# Side-chain replacements in a minibinder against a DUF769 domain

The surface covered by the binder centered on a group of β-strands, where hydrophobic side chains lay beside polar and charged loops, and extended to the target's N-terminal region. The target was a DUF769 domain-containing protein from Enterobacterales, possibly a single domain of it, and the binder was a helical miniprotein of 76 residues.

Target sequence: KAYDELNITKTLNIQPVAGFIKGETAAGTGLSTKTADYVREIHKVNTSQLVKLFDKSQPDGNINIFGKSIAQVLGDGGSNRKGTTKVFASEALNEKDIYNYAQSLTGGIPLIEVRNAKGVVYYAKYDGKIINLRNYSTSAQESKARWTIDIIGNKDINKVSNLSDNKFEIKFR

Starting binder: MKLAALLYYEGFKELVRKFAAELGLSAEKLYIHVQNIAQIIIQLMEEEGISEDDIEVTEEGIINLIKQAAEEVKNE

Computed backbone of the complex, before any changes:
């Protein structure tokens, strides 16, 4: 039976917690103001950098992920220089760094893990903006990306890119 | 567990009510936001060619889904 496949009563024994990133210390309202400040600061820094990647005046910029400066892939299968997709030569990044980067974009809202026949998605929405991290793509043969972050509804990107698209992508090889 | 089927399980509805009570939120509003988030996730996967029938949520994902819905109810 469908409901026997998930012991929801066992899952229900979990008290509500603040929507902070997964990790070492539970961070929430009243638990640690330093952790909340850190989450807010890294979110601001990483989101500002993310927006600048699509600036039409500087379309080829590197992405800085936790101190590592990573160049875009240009040419076939690479970034659309003034378009909606950036592809990064990130083979040296481990999946934890990519996940933590995506988590940093959500203002402390934990990513929702959902699986399918091709792989996994980690989804969150914060301040009207969707972050959707996935390890599958219809363009994977061309881009060679291991992971893609969809950025949906971020109007700051529209302003700096002069594009009207609702969805932008960053792809990590 | 199938994400599309989750909303019909009585145990899940009870979990949503418990979260709503603990957080001082409307259970009805919380449930509606859970439905909306699930539908958006399914739509994004279908845009990549994934059938709704192949979409499964983990236990951690269920908890985070409810937490995110709770944040949306709080910010209405």
């Amino acid at each position: 039976k469908a409901y026997d496949e998930l012991n929801i009563t066992k899952t229900l024994n979990i008290q509500p917690v603040a929507g902070f990133i997964k990790g070492e210390t539970a961070a929430g309202t009243g638990l640690s103001t330093k952790t909340a400040d850190y989450v807010r600061e890294i979110h601001k820094v990483n989101t500002s950098q993310l927006v600048k990647l699509f600036d039409k005046s500087q379309p080829d910029g590197n992405i800085n992920i936790f101190g590592k400066s990573i160049a875009q892939v240009l040419g076939d299968g690479g970034s659309n220089r003034k378009g909606t997709t950036k592809v990064f030569a990130s083979e040296a990044l481990n999946e934890k760094d990519i996940y933590n980067y995506a988590q940093s974009l959500t203002g402390g809202i934990p990513l929702i893990e959902v699986r399918n026949a091709k792989g996994v998605v980690y989804y969150a929405k914060y301040d009207g903006k969707i972050i959707n991290l996935r390890n599958y793509s219809t363009s994977a043969q061309e881009s060679k990306a291991r992971w893609t972050i969809d950025i949906i509804g971020n109007k700051d990107i529209n302003k700096v890119s002069n594009l009207s698209d609702n969805k932008f992508e960053i792809k990590f090889r | 567990m199938k994400l599309a089927a989750l909303l019909y399980y009585e145990g899940f509805k009870e979990l949503v009510r418990k979260f709503a009570a603990e957080l001082g939120l409307s259970a009805e509003k919380l449930y509606i936001h859970v439905q909306n988030i699930a539908q958006i996730i399914i739509q994004l996967m279908e845009e990549e060619g994934i059938s709704e029938d192949d979409i499964e949520v983990t236990e951690e994902g269920i908890i985070n889904l409810i937490k995110q819905a709770a944040e949306e109810v709080k910010n209405e």

All structures and outcomes were computed, and none was measured in an experiment. Each variant carried one replacement and was compared with the template, the best design up to that point.

## Ile41Gln

Carrying Ile41Gln, the binder was predicted to interact far more weakly than the template. Ile41, in helix 3, had packed against the target's Ile112, Val114 and Tyr123. Glutamine kept Tyr123 and hydrogen-bonded to target Asn132, but left the aliphatic pair, and the pose shifted. A polar amide was probably a poor substitute on this hydrophobic patch.

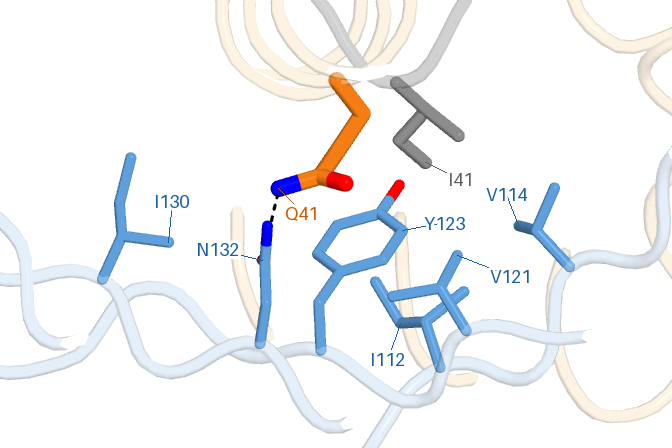
Ile41Gln near target Ile112, Val114, Tyr123 and Asn132, with the old side chain gray, the new one orange and target residues blue. Here and below, any dashes link polar atoms that lie close in one sampled model; some don't hold up in repeat predictions, and the text doesn't count them.

## Lys74Leu

Against the template, Lys74Leu likely won on binding. Lys74, near the end of helix 4, had made no steady contact, whereas leucine packed on the target's Ile21. Covering a nonpolar side chain at the rim may have supplied the gain. This variant became the template.

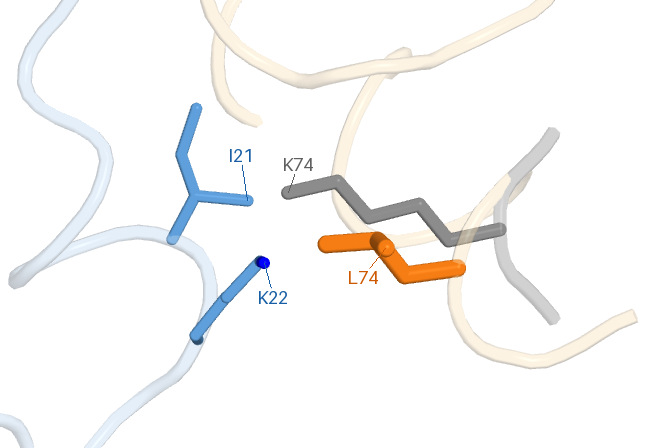
Lys74Leu beside target Ile21 and Lys22.

## Leu44Phe

The Leu44Phe variant had much weaker predicted binding than the template. Leu44, in helix 3, had rested on the target's Tyr123 and Ile152, and phenylalanine exchanged these for Asn132. The rigid ring apparently could not settle where the branched leucine had.

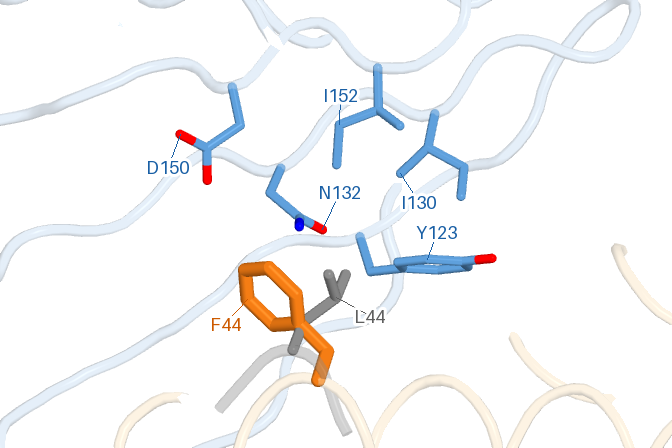
Leu44Phe among target Tyr123, Asn132 and Ile152.

## Val57Ile

There was reason to expect that Val57Ile strengthened binding. Val57, in the loop between helices 3 and 4, had only grazed the target's Glu113 and Val114. Isoleucine packed against Val114, and binder Leu44 gained contact with target Asn132. The extra carbon plausibly filled a small gap while preserving the β-branched shape. The replacement joined Leu74 in the template.

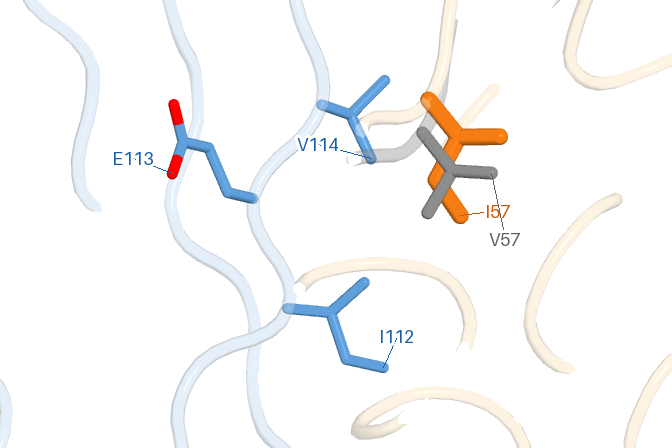
Val57Ile beside target Ile112, Glu113 and Val114.

## Tyr9Lys

Tyr9Lys was likely a wash. Tyr9, in a binder loop, had lain against the target's Lys1 and Glu5, while lysine merely brushed Glu5. The ring's packing at this edge seemed dispensable, and the template stayed as it was.

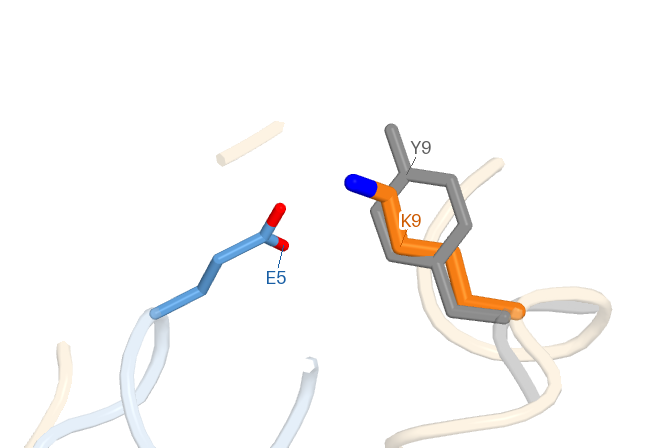
Tyr9Lys near target Glu5, with the old binder superimposed on the new pose.

## Leu44Phe in the Ile57 template

Leu44Phe gave a far worse predicted binder in this background too. Leucine had touched the target's Tyr123, Asn132 and Ile152, but phenylalanine retained only Asn132. Nearby, binder Met45 and Glu48 lost their packing on target Asn116 and Arg134, respectively. The repeated result suggested a site with little tolerance for this bulkier shape.

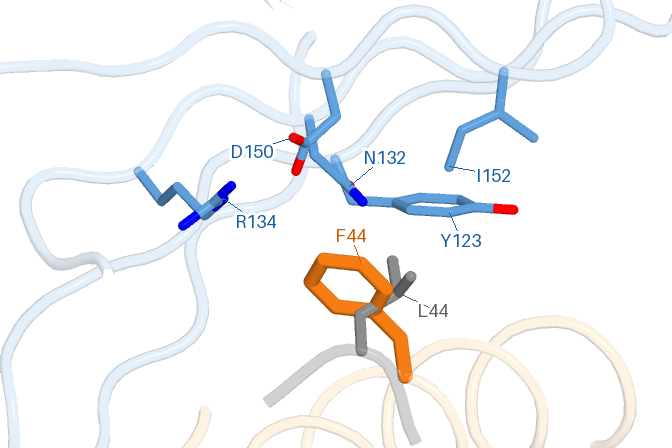
Leu44Phe among target Tyr123, Asn132, Arg134 and Ile152.

## Asn64Phe

With Asn64Phe, the modelled interaction was weaker than the template's. Asn64, in helix 4, had packed on the target's Pro110 and Ile112 and hydrogen-bonded to the backbone of Leu111. Phenylalanine kept the packing and reached target Phe20, but could not make the hydrogen bond. That bond probably mattered more than the added nonpolar surface.

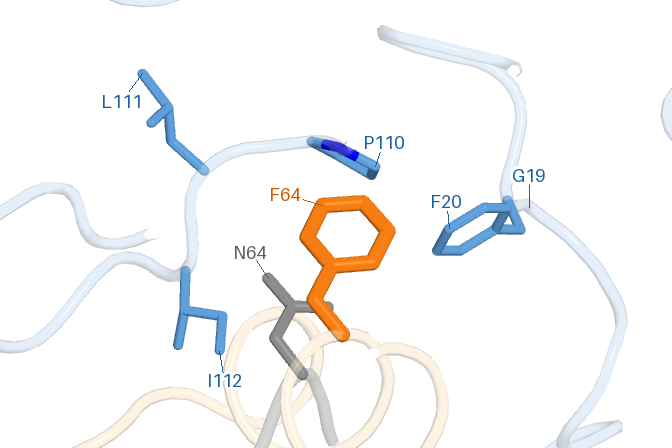
Asn64Phe near target Phe20, Pro110, Leu111 and Ile112.

## Ile37Leu

Ile37Leu likely lost to the template on binding, and by a wide margin. Ile37, in helix 3, had packed on the target's Tyr123, whereas leucine met Lys125 instead. Binder Leu44 also came away from target Asn132 and Ile152. Since the two side chains are isomers, the position of the branch, more than hydrophobicity, appeared to govern how the helix sat.

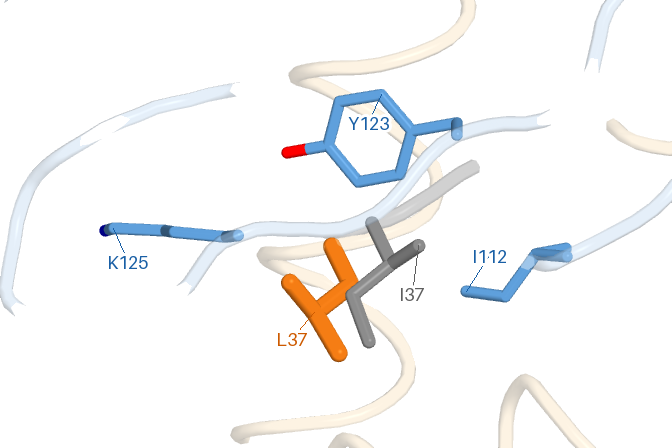
Ile37Leu near target Ile112, Tyr123 and Lys125.

## Glu10Phe

For the Glu10Phe variant, computed binding fell far below the template's. Neither side chain at this helix 2 position touched the target steadily, yet the pose shifted, and binder Leu44 lost target Asn132 and Ile152. The effect was presumably indirect, and the contacts did not reveal its cause.

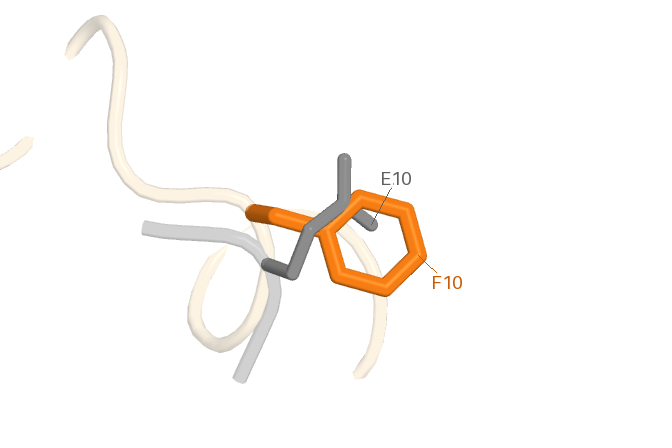
Glu10Phe, with the old binder superimposed on the new pose and no target residue close enough to be drawn.

## Ile55Trp

Ile55Trp was expected to weaken binding. Ile55, in the loop after helix 3, had lightly touched the target's Val114 and Arg115. Tryptophan packed on both, as well as on Asn116, Val121 and Tyr136, but binder Met45 and Ile50 lost their contact with Asn116. The indole may have crowded out neighbors that already served this surface.

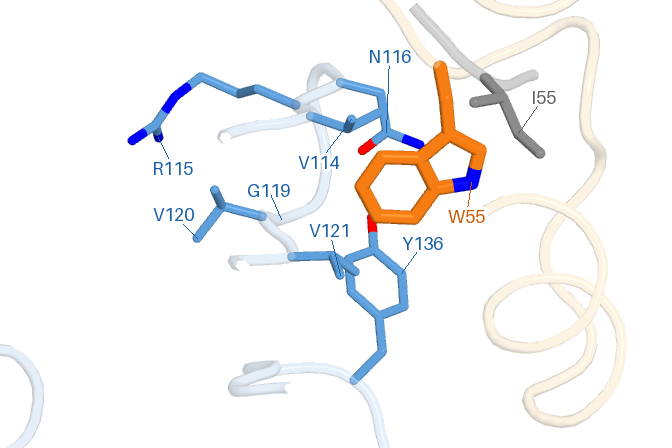
Ile55Trp against target Val114, Arg115, Asn116, Val121 and Tyr136.

## Gln68Tyr

Gln68Tyr was likely a large setback. Gln68, in helix 4, had packed on the target's Ile109, Ile112 and Ala124 and hydrogen-bonded to the Lys125 backbone. Tyrosine packed more widely and bonded to the backbone of Ile109 and Pro110 instead. Binder Glu72 gained a salt bridge with target Lys125, while binder Asp54 and Thr58 lost target Ala117 and Arg115, respectively. The ring may have been accommodated at the expense of the neighboring binder loop.

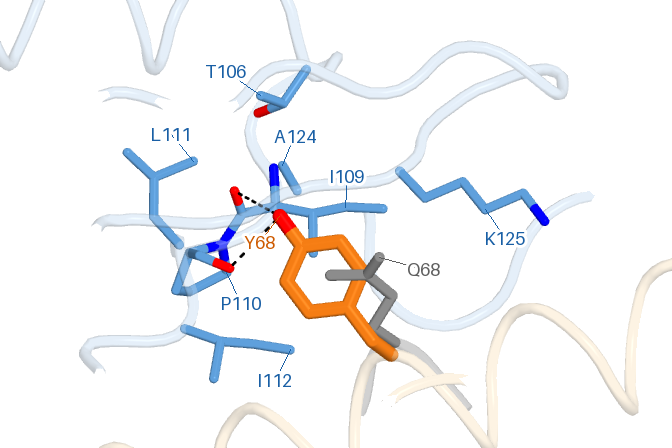
Gln68Tyr among target Ile109, Pro110, Ile112, Ala124 and Lys125.

## Leu15Arg

Leu15Arg brought no real change in predicted binding. Leu15, in helix 2, had packed on the target's Leu12. Arginine made no steady contact and the pose shifted, which suggested that this hydrophobic pairing contributed little. The template kept leucine.

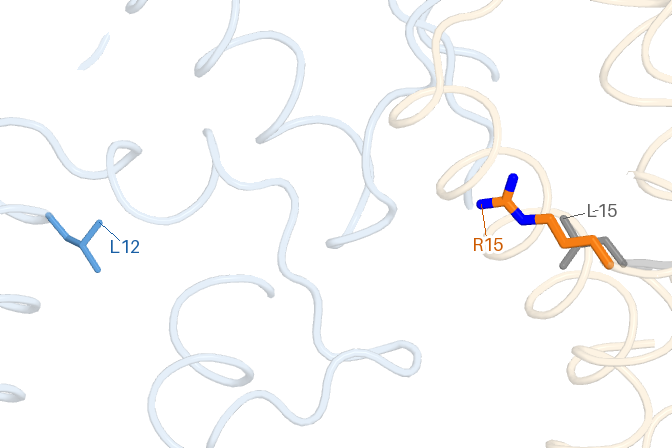
Leu15Arg near target Leu12.

## Ala5Asp

Carrying Ala5Asp, the binder roughly matched the template in modelled binding. Neither residue at this helix 1 position made steady contact, so the new charge had no lasting partner on the target. Binder Phe19 picked up target Phe20 without evident benefit, and the replacement was not retained.

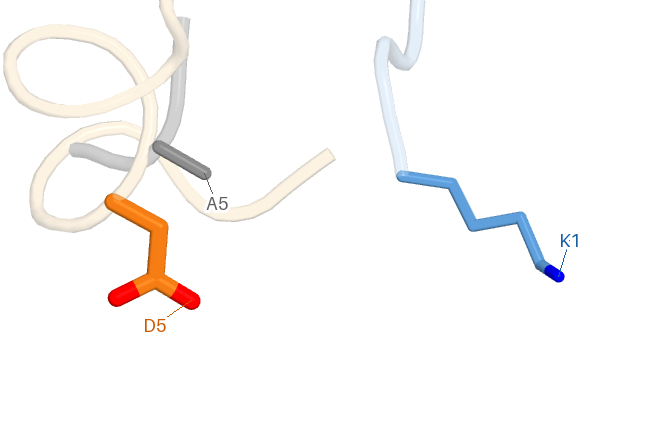
Ala5Asp near target Lys1.

## Glu71Asn

Against the template, Glu71Asn likely tied on binding. Both side chains packed on the target's Ile109 from helix 4, so the contact seemed to need neither the charge nor the length of glutamate. Glu71 remained in the template.

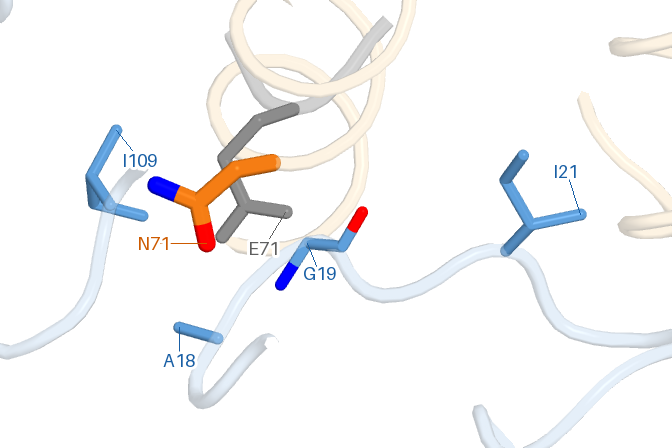
Glu71Asn near target Ile21 and Ile109.

## Leu15Phe

The Leu15Phe variant was on par with the template in predicted binding. Phenylalanine packed on the target's Leu12, as leucine had. Together with the arginine result, this pointed to a permissive position, and the template was unchanged.

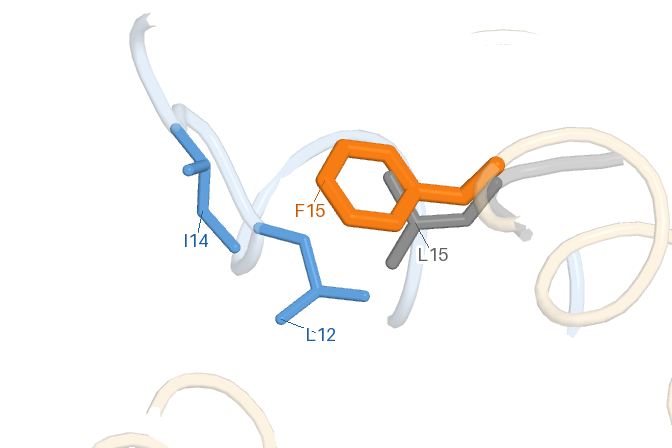
Leu15Phe beside target Leu12 and Ile14.

## Ile50Glu

There was reason to expect weaker binding from Ile50Glu. Ile50, just past helix 3, had packed on the target's Asn116, Lys118 and Tyr136. Glutamate kept those contacts and added a salt bridge to Lys118. An ion pair with a flexible loop lysine may not have repaid the loss of nonpolar surface and the cost of stripping water from the carboxylate.

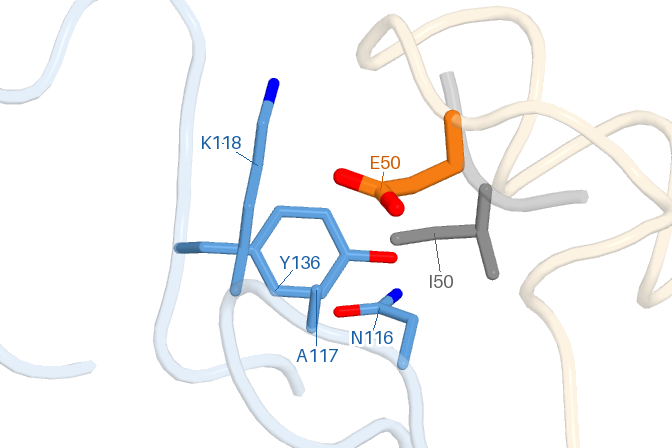
Ile50Glu among target Asn116, Lys118 and Tyr136.

## Met45Glu

Met45Glu was likely an improvement in binding. Met45, in helix 3, had packed on the target's Val114, Asn116 and Val121. Glutamate kept Val121 and hydrogen-bonded to Asn116 and Tyr136, while binder Ile55 now packed on Val114. The carboxylate apparently found well-placed donors without leaving the hydrophobic patch uncovered. This variant became the template.

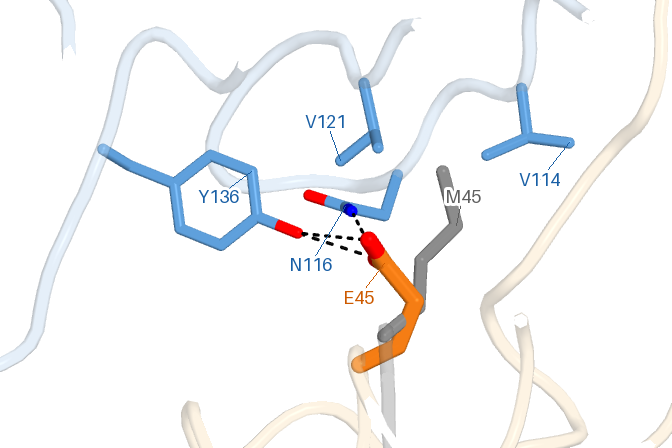
Met45Glu among target Val114, Asn116, Val121 and Tyr136.

## The resulting design

The best design combined Lys74Leu, Val57Ile and Met45Glu. It was predicted to bind far better than the starting binder, with a confidently modelled interface. The contact between binder Leu74 and target Ile21 did not persist in that model, leaving the reason for its benefit uncertain.

Final binder: MKLAALLYYEGFKELVRKFAAELGLSAEKLYIHVQNIAQIIIQLEEEEGISEDDIEITEEGIINLIKQAAEEVLNE

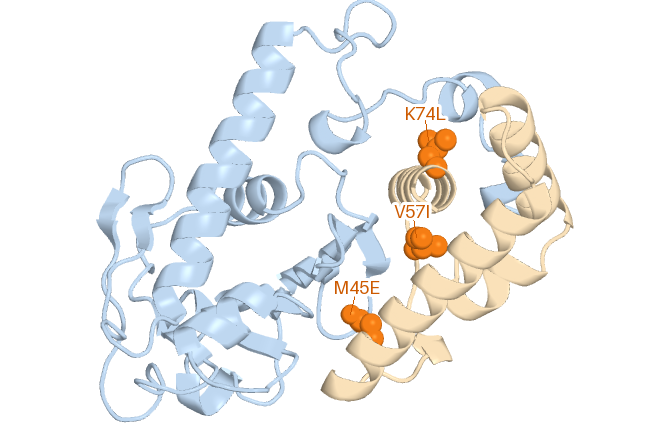
The final complex, with the target pale blue, the binder pale orange and the side chains that differ from the start as orange spheres.

## What the predictions favored on this target

At the center, the predictions favored closely fitted aliphatic side chains on the target's Ile112, Val114, Tyr123 and Ile152, supplied by binder Ile37, Ile41, Leu44 and Ile57. Shape appeared to matter as much as hydrophobicity, since leucine at 37 and phenylalanine at 44 fared very poorly, as did polar glutamine at 41.

Around that center, they favored polar groups with specific partners: binder Glu45 for target Asn116 and Tyr136, and the amides of binder Asn64 and Gln68 for the target backbone at Pro110, Leu111, Tyr123 and Lys125. Binder Glu48 formed a salt bridge with target Arg134, and binder Glu56 a backbone hydrogen bond with target Arg115, though neither was varied. Isoleucine was preferred to glutamate at binder position 50, and leucine to lysine at 74.

Binder positions 5, 9, 15 and 71 tolerated the replacements tried. The predictions argued against the large aromatics tried at 55, 64 and 68, despite their wider contacts, and against phenylalanine at 10, even though it made no steady contact with the target.